The starting design was a nanobody whose CDR2 and CDR3 loops lay against an ABM domain-containing protein from Ktedonobacterales, or possibly one domain of that protein. Every structure and binding outcome described here came from computational prediction, with nothing measured. Residues are numbered sequentially along each chain, without an antibody numbering scheme.

The target sequence: MAIEIVIFRLQEEVTRADFLAAVDETTALLKTQTGFLSRTVSQAESGEWIDILTWESIEAAKAAAAVFQTDAAGKRFSAYLDPQLIQVFYTEAVVEASASK

The starting nanobody: QVQLQESGGGLVQAGGSLRLSCAASGHTDSINAIGWFRQAPGKEREFVGAIQMLFDLTSYADSVKDRFTISRDNAKNTVYLEMNNLKPEDTAVYYCAAILRGTIGYNSRTGYAYWGQGTQVTVSS

Predicted complex (target, then binder):
Amino acid sequence: MAIEIVIFRLQEEVTRADFLAAVDETTALLKTQTGFLSRTVSQAESGEWIDILTWESIEAAKAAAAVFQTDAAGKRFSAYLDPQLIQVFYTEAVVEASASK
Amino acid sequence: QVQLQESGGGLVQAGGSLRLSCAASGHTDSINAIGWFRQAPGKEREFVGAIQMLFDLTSYADSVKDRFTISRDNAKNTVYLEMNNLKPEDTAVYYCAAILRGTIGYNSRTGYAYWGQGTQVTVSS
């Protein structure tokens, strides 16, 4: 399982509602991509947005990124981001634990 | 390990155009952004523009906005700097540089870990 983490800020004029609509639109796109597992979008108290995606493999994440870059939904989403304040991590899970009984 | 190699520099008359290439090799999957910088004689290296690799988002220094365009070839690990309406003040050694994933601040040379050797651009009047 691969974990993709993207940390960013929005451009000054972008509203939360417009951004969340773009999140919904791009989630629909990502769900069509081979190896997509999950997406969690959150915002830190300091204002950064954190987009956490899980994929079956790093290769799946990279293939989806290529589609995202050319798709109209991906471009609309990307246009909302401050281009100078983007961090990207690709990791592989080392330990996974969940609540169970 | 990332290696960068610039090409396409040369002599051009004012008002002309030139395209620089930055070929990346090695662990290119770790690159967050490719930036272009330039250094004129007797001056500090200054930011020209950058492209963020996940989103293909570009940013530019004010002095080159609307004249320079950064693009890339998805099939090759190559980033381009298309320079139009060149002026004598654009004369400099141009460098491409890479900032790795997990690092930000693409409009400053701080944080760029890998640098090319540079290519000379000379704009004559």

From CDR2, the nanobody's F55 sat in a largely hydrophobic pocket formed by target V6, F68, F77, S78, L81 and I86, with its neighbors L54 and L57 on either side. CDR3 followed the target's loop at P83 to I86 and the strand at Q87 to Y90. From CDR1, D29 formed a salt bridge with target K62, and N32 hydrogen-bonded to the backbone of target I86. Each variant was made from the best design so far, the template, and compared with it.

The first variant was R101L+I104T, in CDR3. R101 had rested on target V88 and Y90, and I104 on target Q87. Predicted binding was improved, and this became the template. L101 kept both of the arginine's partners, while T104 stayed on Q87 and added hydrogen bonds to the backbone of target Q84 and I86. Leucine plausibly suits a nonpolar patch, and threonine brings a hydroxyl to exposed backbone, but their contributions could not be separated.

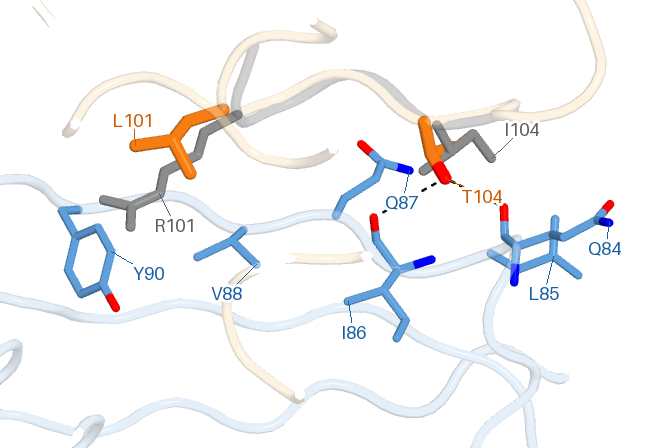
I104T and R101L beside target Q84 to V88 and Y90, with old side chains in gray, new ones in orange and target residues in blue. Throughout, dashed lines are the polar contacts of just the one model drawn; the discussion ignores those that don't recur across predictions.

L101F+G102E changed that leucine and the adjacent glycine, which paired backbone to backbone with target V88. Predicted affinity was far lower. The pose shifted: F101 now lay on target K62 and E102 on target F89, while the V88 pairing and the CDR1 salt bridge and hydrogen bond disappeared. A side chain at 102 may have kept the two backbones apart, though the phenylalanine could also have contributed.

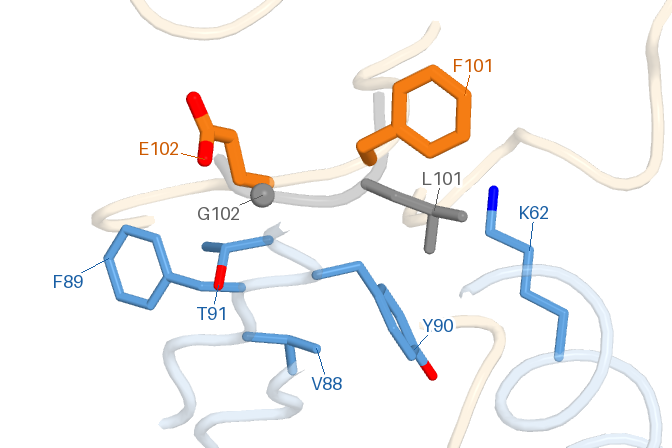
L101F and G102E near target K62, V88, F89 and Y90, with the old binder laid onto the new pose.

Next came F55Y+L57I+L101I+Y106W. F55 had filled the pocket, L57 had touched target S78 and P83, and L101 target V88 and Y90. Y106 had lain on target P83 and Q84 and bonded to the I86 backbone. The combination was predicted to be very damaging. Y55 and I57 kept the same partners, but I101 traded Y90 for F89, W106 lacked the bond to I86, and T104 lost its backbone bonds. Burying a tyrosine hydroxyl or crowding the loop with tryptophan could each explain the result.

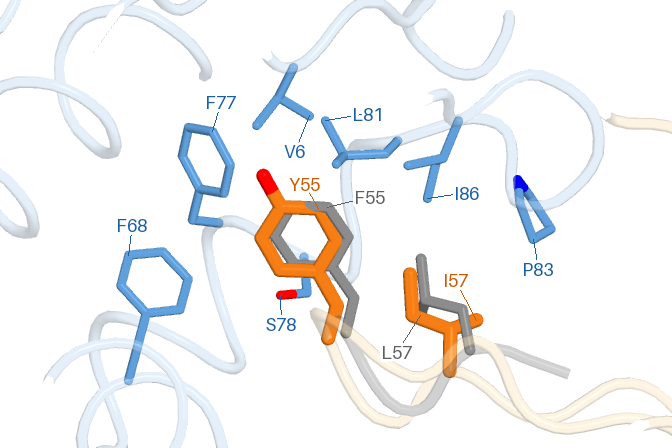
F55Y and L57I with target V6, F68, F77, S78, L81, P83 and I86.

F55L+N107L replaced the pocket phenylalanine and a CDR3 asparagine that hydrogen-bonded to target Q84. This gave a large predicted loss. L55 still reached target F68, S78 and L81, but no longer V6, F77 or I86. L107 touched Q84 without bonding to it, and the nanobody's S59 also lost hold of Q84. An underfilled pocket and fewer polar contacts probably both mattered.

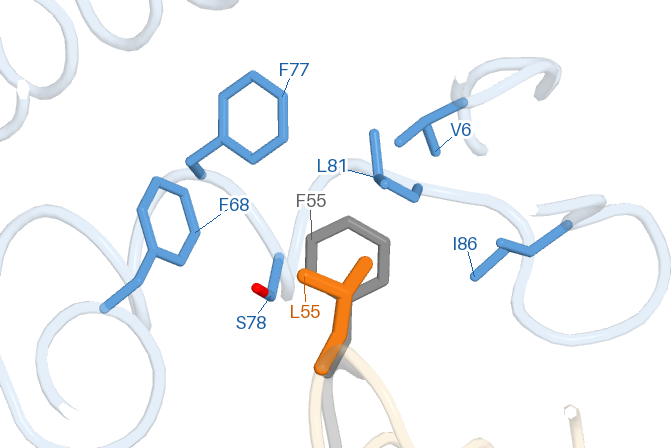
F55L among target V6, F68, F77, S78, L81 and I86.

L57N altered only the leucine resting on target S78 and P83. It was predicted to diminish binding. N57 remained on P83 and exchanged its packing on S78 for a hydrogen bond to that residue's backbone. An amide must shed water to make such a bond, so the exchange probably did not repay the lost hydrophobic contact.

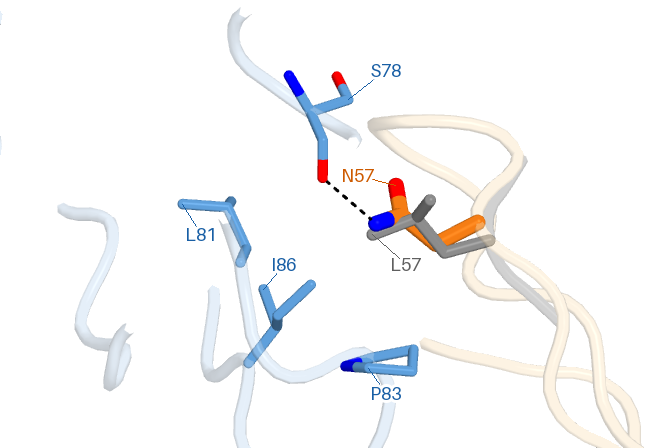
L57N beside target S78, L81, P83 and I86.

In N32G+L54F+G102R+Y106S, all three CDRs were changed. N32 and Y106 had bonded to the backbone of target I86, L54 had packed against target V6 and V88, and G102 had paired with V88. Predicted binding was sharply reduced. The complex could not be placed with confidence, so no new contacts could be read and no single mutation blamed.

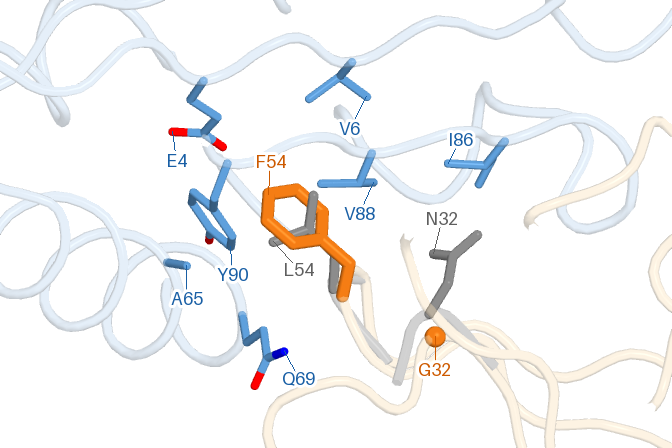
L54F and N32G with target residues including V6, Q69, I86 and V88.

Y106T, on its own, replaced the tyrosine that covered target P83 and Q84 and bonded to the I86 backbone. It was predicted to boost binding greatly and became the template. T106 packed on Q84 and formed a backbone-to-backbone hydrogen bond with it. Nearby, the nanobody's G102 gained a backbone bond to target Q87, and T104 gained packing on target L85 and I86, although S59 lost its bond to Q84. The smaller residue apparently let CDR3 settle closer along the target.

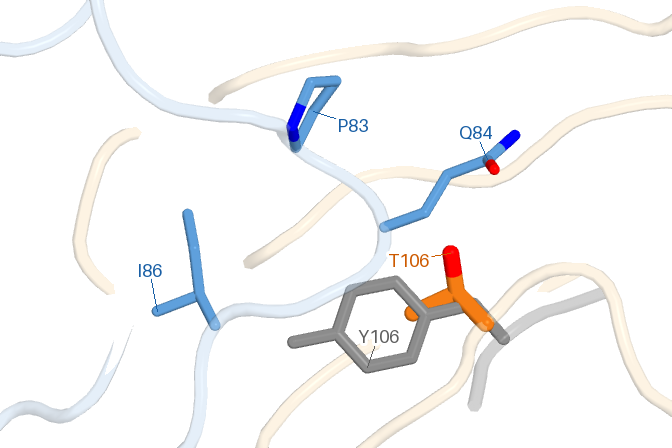
Y106T next to target P83, Q84 and I86.

L54T+T104N followed. L54 had touched target V6 and V88, and T104 had bonded to the backbone of target Q84 and I86 while packing on L85, I86 and Q87. Predicted affinity was much lower. T54 kept V88 and its backbone bond to target Q69 but lost V6. N104 bonded to the L85 backbone in place of the threonine's two partners. Reduced hydrophobic contact and a differently placed polar group were both plausible causes.

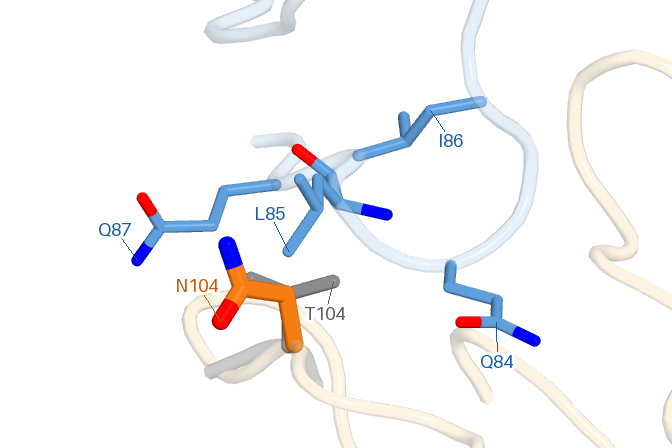
T104N alongside target Q84, L85, I86 and Q87.

M53R+T104V changed the same threonine together with M53, whose backbone bonded to target Q69. A large predicted loss resulted. R53 only grazed Q69, and framework residue R72 lost its bond there too. V104 retained only Q87, and the nanobody's T106 came away from target Q84. Valine has threonine's shape without its hydroxyl, which suggests that the hydroxyl helped anchor the loop, though the arginine may share responsibility.

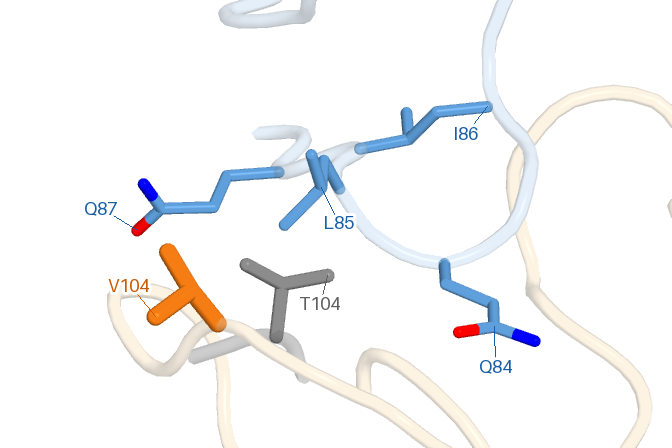
T104V with target Q84, L85, I86 and Q87.

F55M+T106H exchanged the ring in the pocket and the threonine paired with target Q84. The pair was predicted to diminish binding severely. M55 missed target V6 and F68, and H106 touched Q84 without the backbone bond. G102 and T104 also lost some of their hold on the target. Methionine seemed to fill the pocket incompletely, and a ring at 106 may have pushed CDR3 back out.

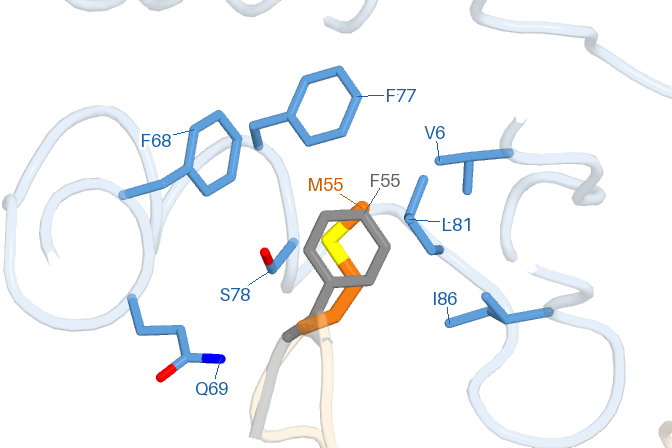
F55M with target V6, F68, Q69, F77, S78, L81 and I86.

Then came M53F+D56G+I99L+G111N. M53 had bonded through its backbone to target Q69, and D56 had packed against that glutamine, while I99 and G111 had no consistent target contact. The set was predicted to be advantageous and was carried forward as the template. F53 kept the backbone bond, G56 scarcely reached Q69, and L99 and N111 made no lasting contact. R72 lost its bond to Q69, and T104 its packing on target I86. The contacts did not explain the gain, and a change in loop shape was only a possibility.

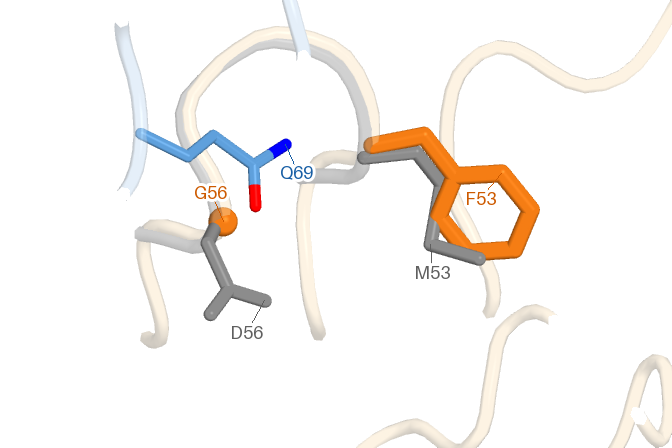
M53F and D56G around target Q69.

G102A added a single methyl group to the glycine whose backbone bonded to target Q87 and V88. Predicted affinity was far lower. A102 lost both bonds and lay on target F89, and the nanobody's D29 and N32 lost their links to target K62 and I86. This echoed the variant containing G102E, now with the position isolated. The pairing probably needs either the close approach or the backbone angles that glycine allows.

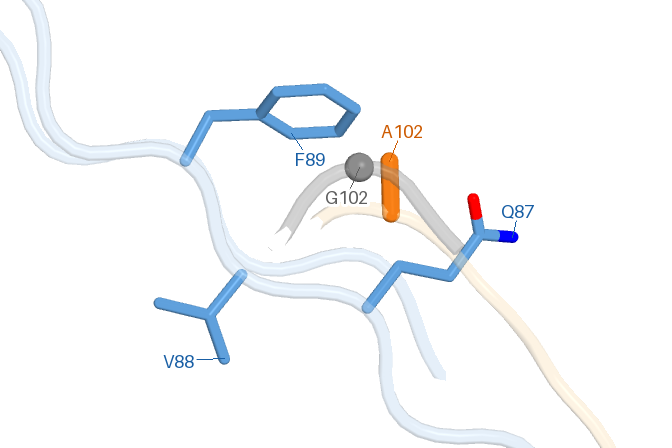
G102A near target Q87, V88 and F89.

G56A made the same substitution in CDR2, where the glycine only brushed target Q69. Predicted binding was essentially unchanged, and the template kept G56. A56 packed against Q69, so there seemed to be room for a methyl group but little to gain from it.

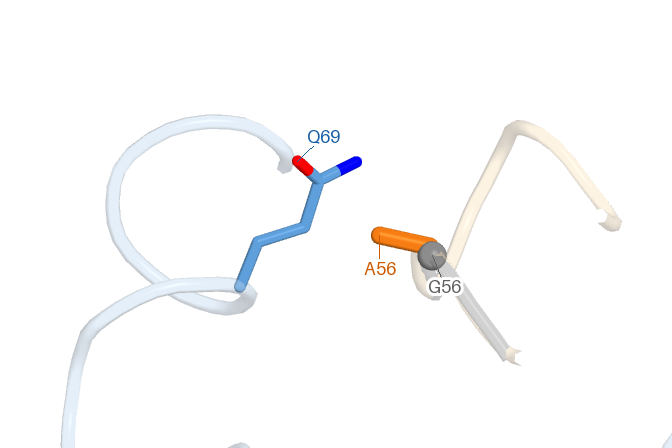
G56A beside target Q69.

T110E put a negative charge at a CDR3 position with no regular target contact. It was predicted to be tolerated, with no real gain, and was not kept. E110 also stayed clear of the target, which probably explains why the charge mattered so little.

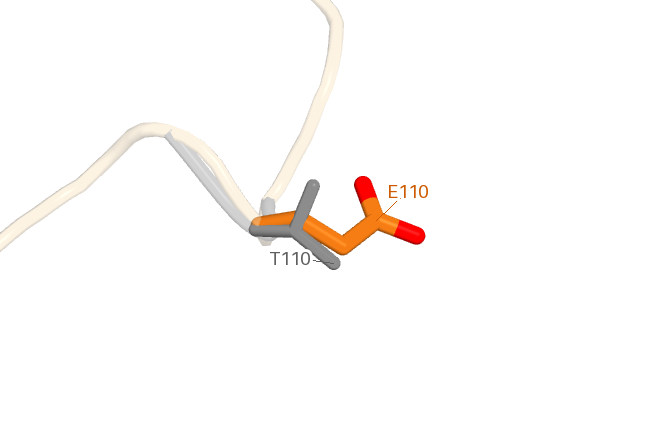
T110E, with no target residue close enough to be drawn.

D29W+Q52Y+F53Q+G102T involved the salt bridge to target K62, a contact with target I86, the backbone bond to target Q69 and the pairing with target Q87 and V88. Predicted binding was greatly reduced. No reliable pose emerged. Losing G102 might have been enough, given the alanine result, but the other mutations could not be judged separately.

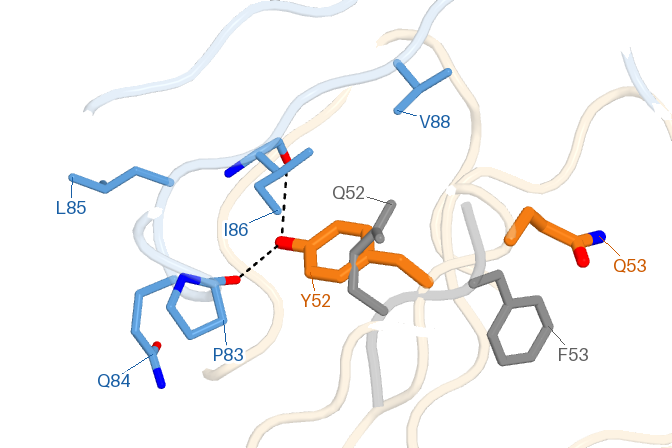
Q52Y and F53Q with target P83, Q84, L85, I86 and V88.

L57F+L101F enlarged the leucine on target S78 and P83 and the one on target V88 and Y90. The change was predicted to be highly damaging. Both rings kept those partners, and F57 also reached target I86, but the nanobody's Q52 lost I86 and its S59 lost P83 and Q84. The extra bulk may have displaced neighboring contacts, though neither ring was tested alone.

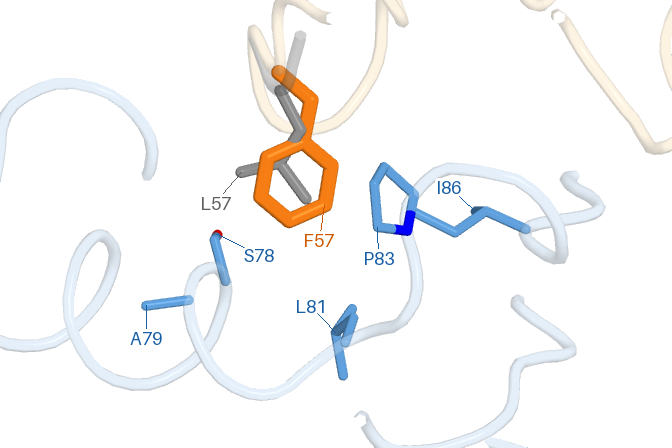
L57F beside target S78, A79, L81, P83 and I86.

The best design overall therefore carried M53F+D56G+I99L+R101L+I104T+Y106T+G111N. Its predicted affinity was far higher than that of the starting nanobody, and its interface was modelled with confidence.

Its sequence: QVQLQESGGGLVQAGGSLRLSCAASGHTDSINAIGWFRQAPGKEREFVGAIQFLFGLTSYADSVKDRFTISRDNAKNTVYLEMNNLKPEDTAVYYCAALLLGTTGTNSRTNYAYWGQGTQVTVSS

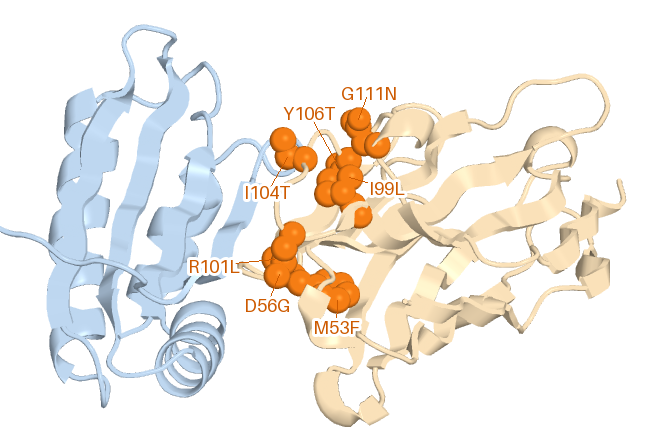
The whole final complex, with the target in pale blue, the binder in pale orange and side chains that differ from the start as orange spheres.

Against this target, the predictions favored a binder that combined hydrophobic packing with close backbone pairing. For the packing, they favored phenylalanine at binder position 55, in the pocket around target V6, F68 and F77, with leucines at 54, 57 and 101 covering target V6, P83, V88 and Y90. For the pairing along target Q84 to V88, they favored glycine at binder position 102 and small, hydroxyl-bearing threonines at 104 and 106. The best design also retained the CDR1 links from D29 to target K62 and from N32 to target I86, while binder positions 56 and 110 accepted the single changes tried.

The clearest things to avoid, because single mutations showed them, were a side chain at 102, a polar amide at 57 and the bulky tyrosine at 106. On the weaker evidence of combined mutations, the predictions also favored leaving F55 and T104 in place and keeping aromatic rings out of the leucine positions.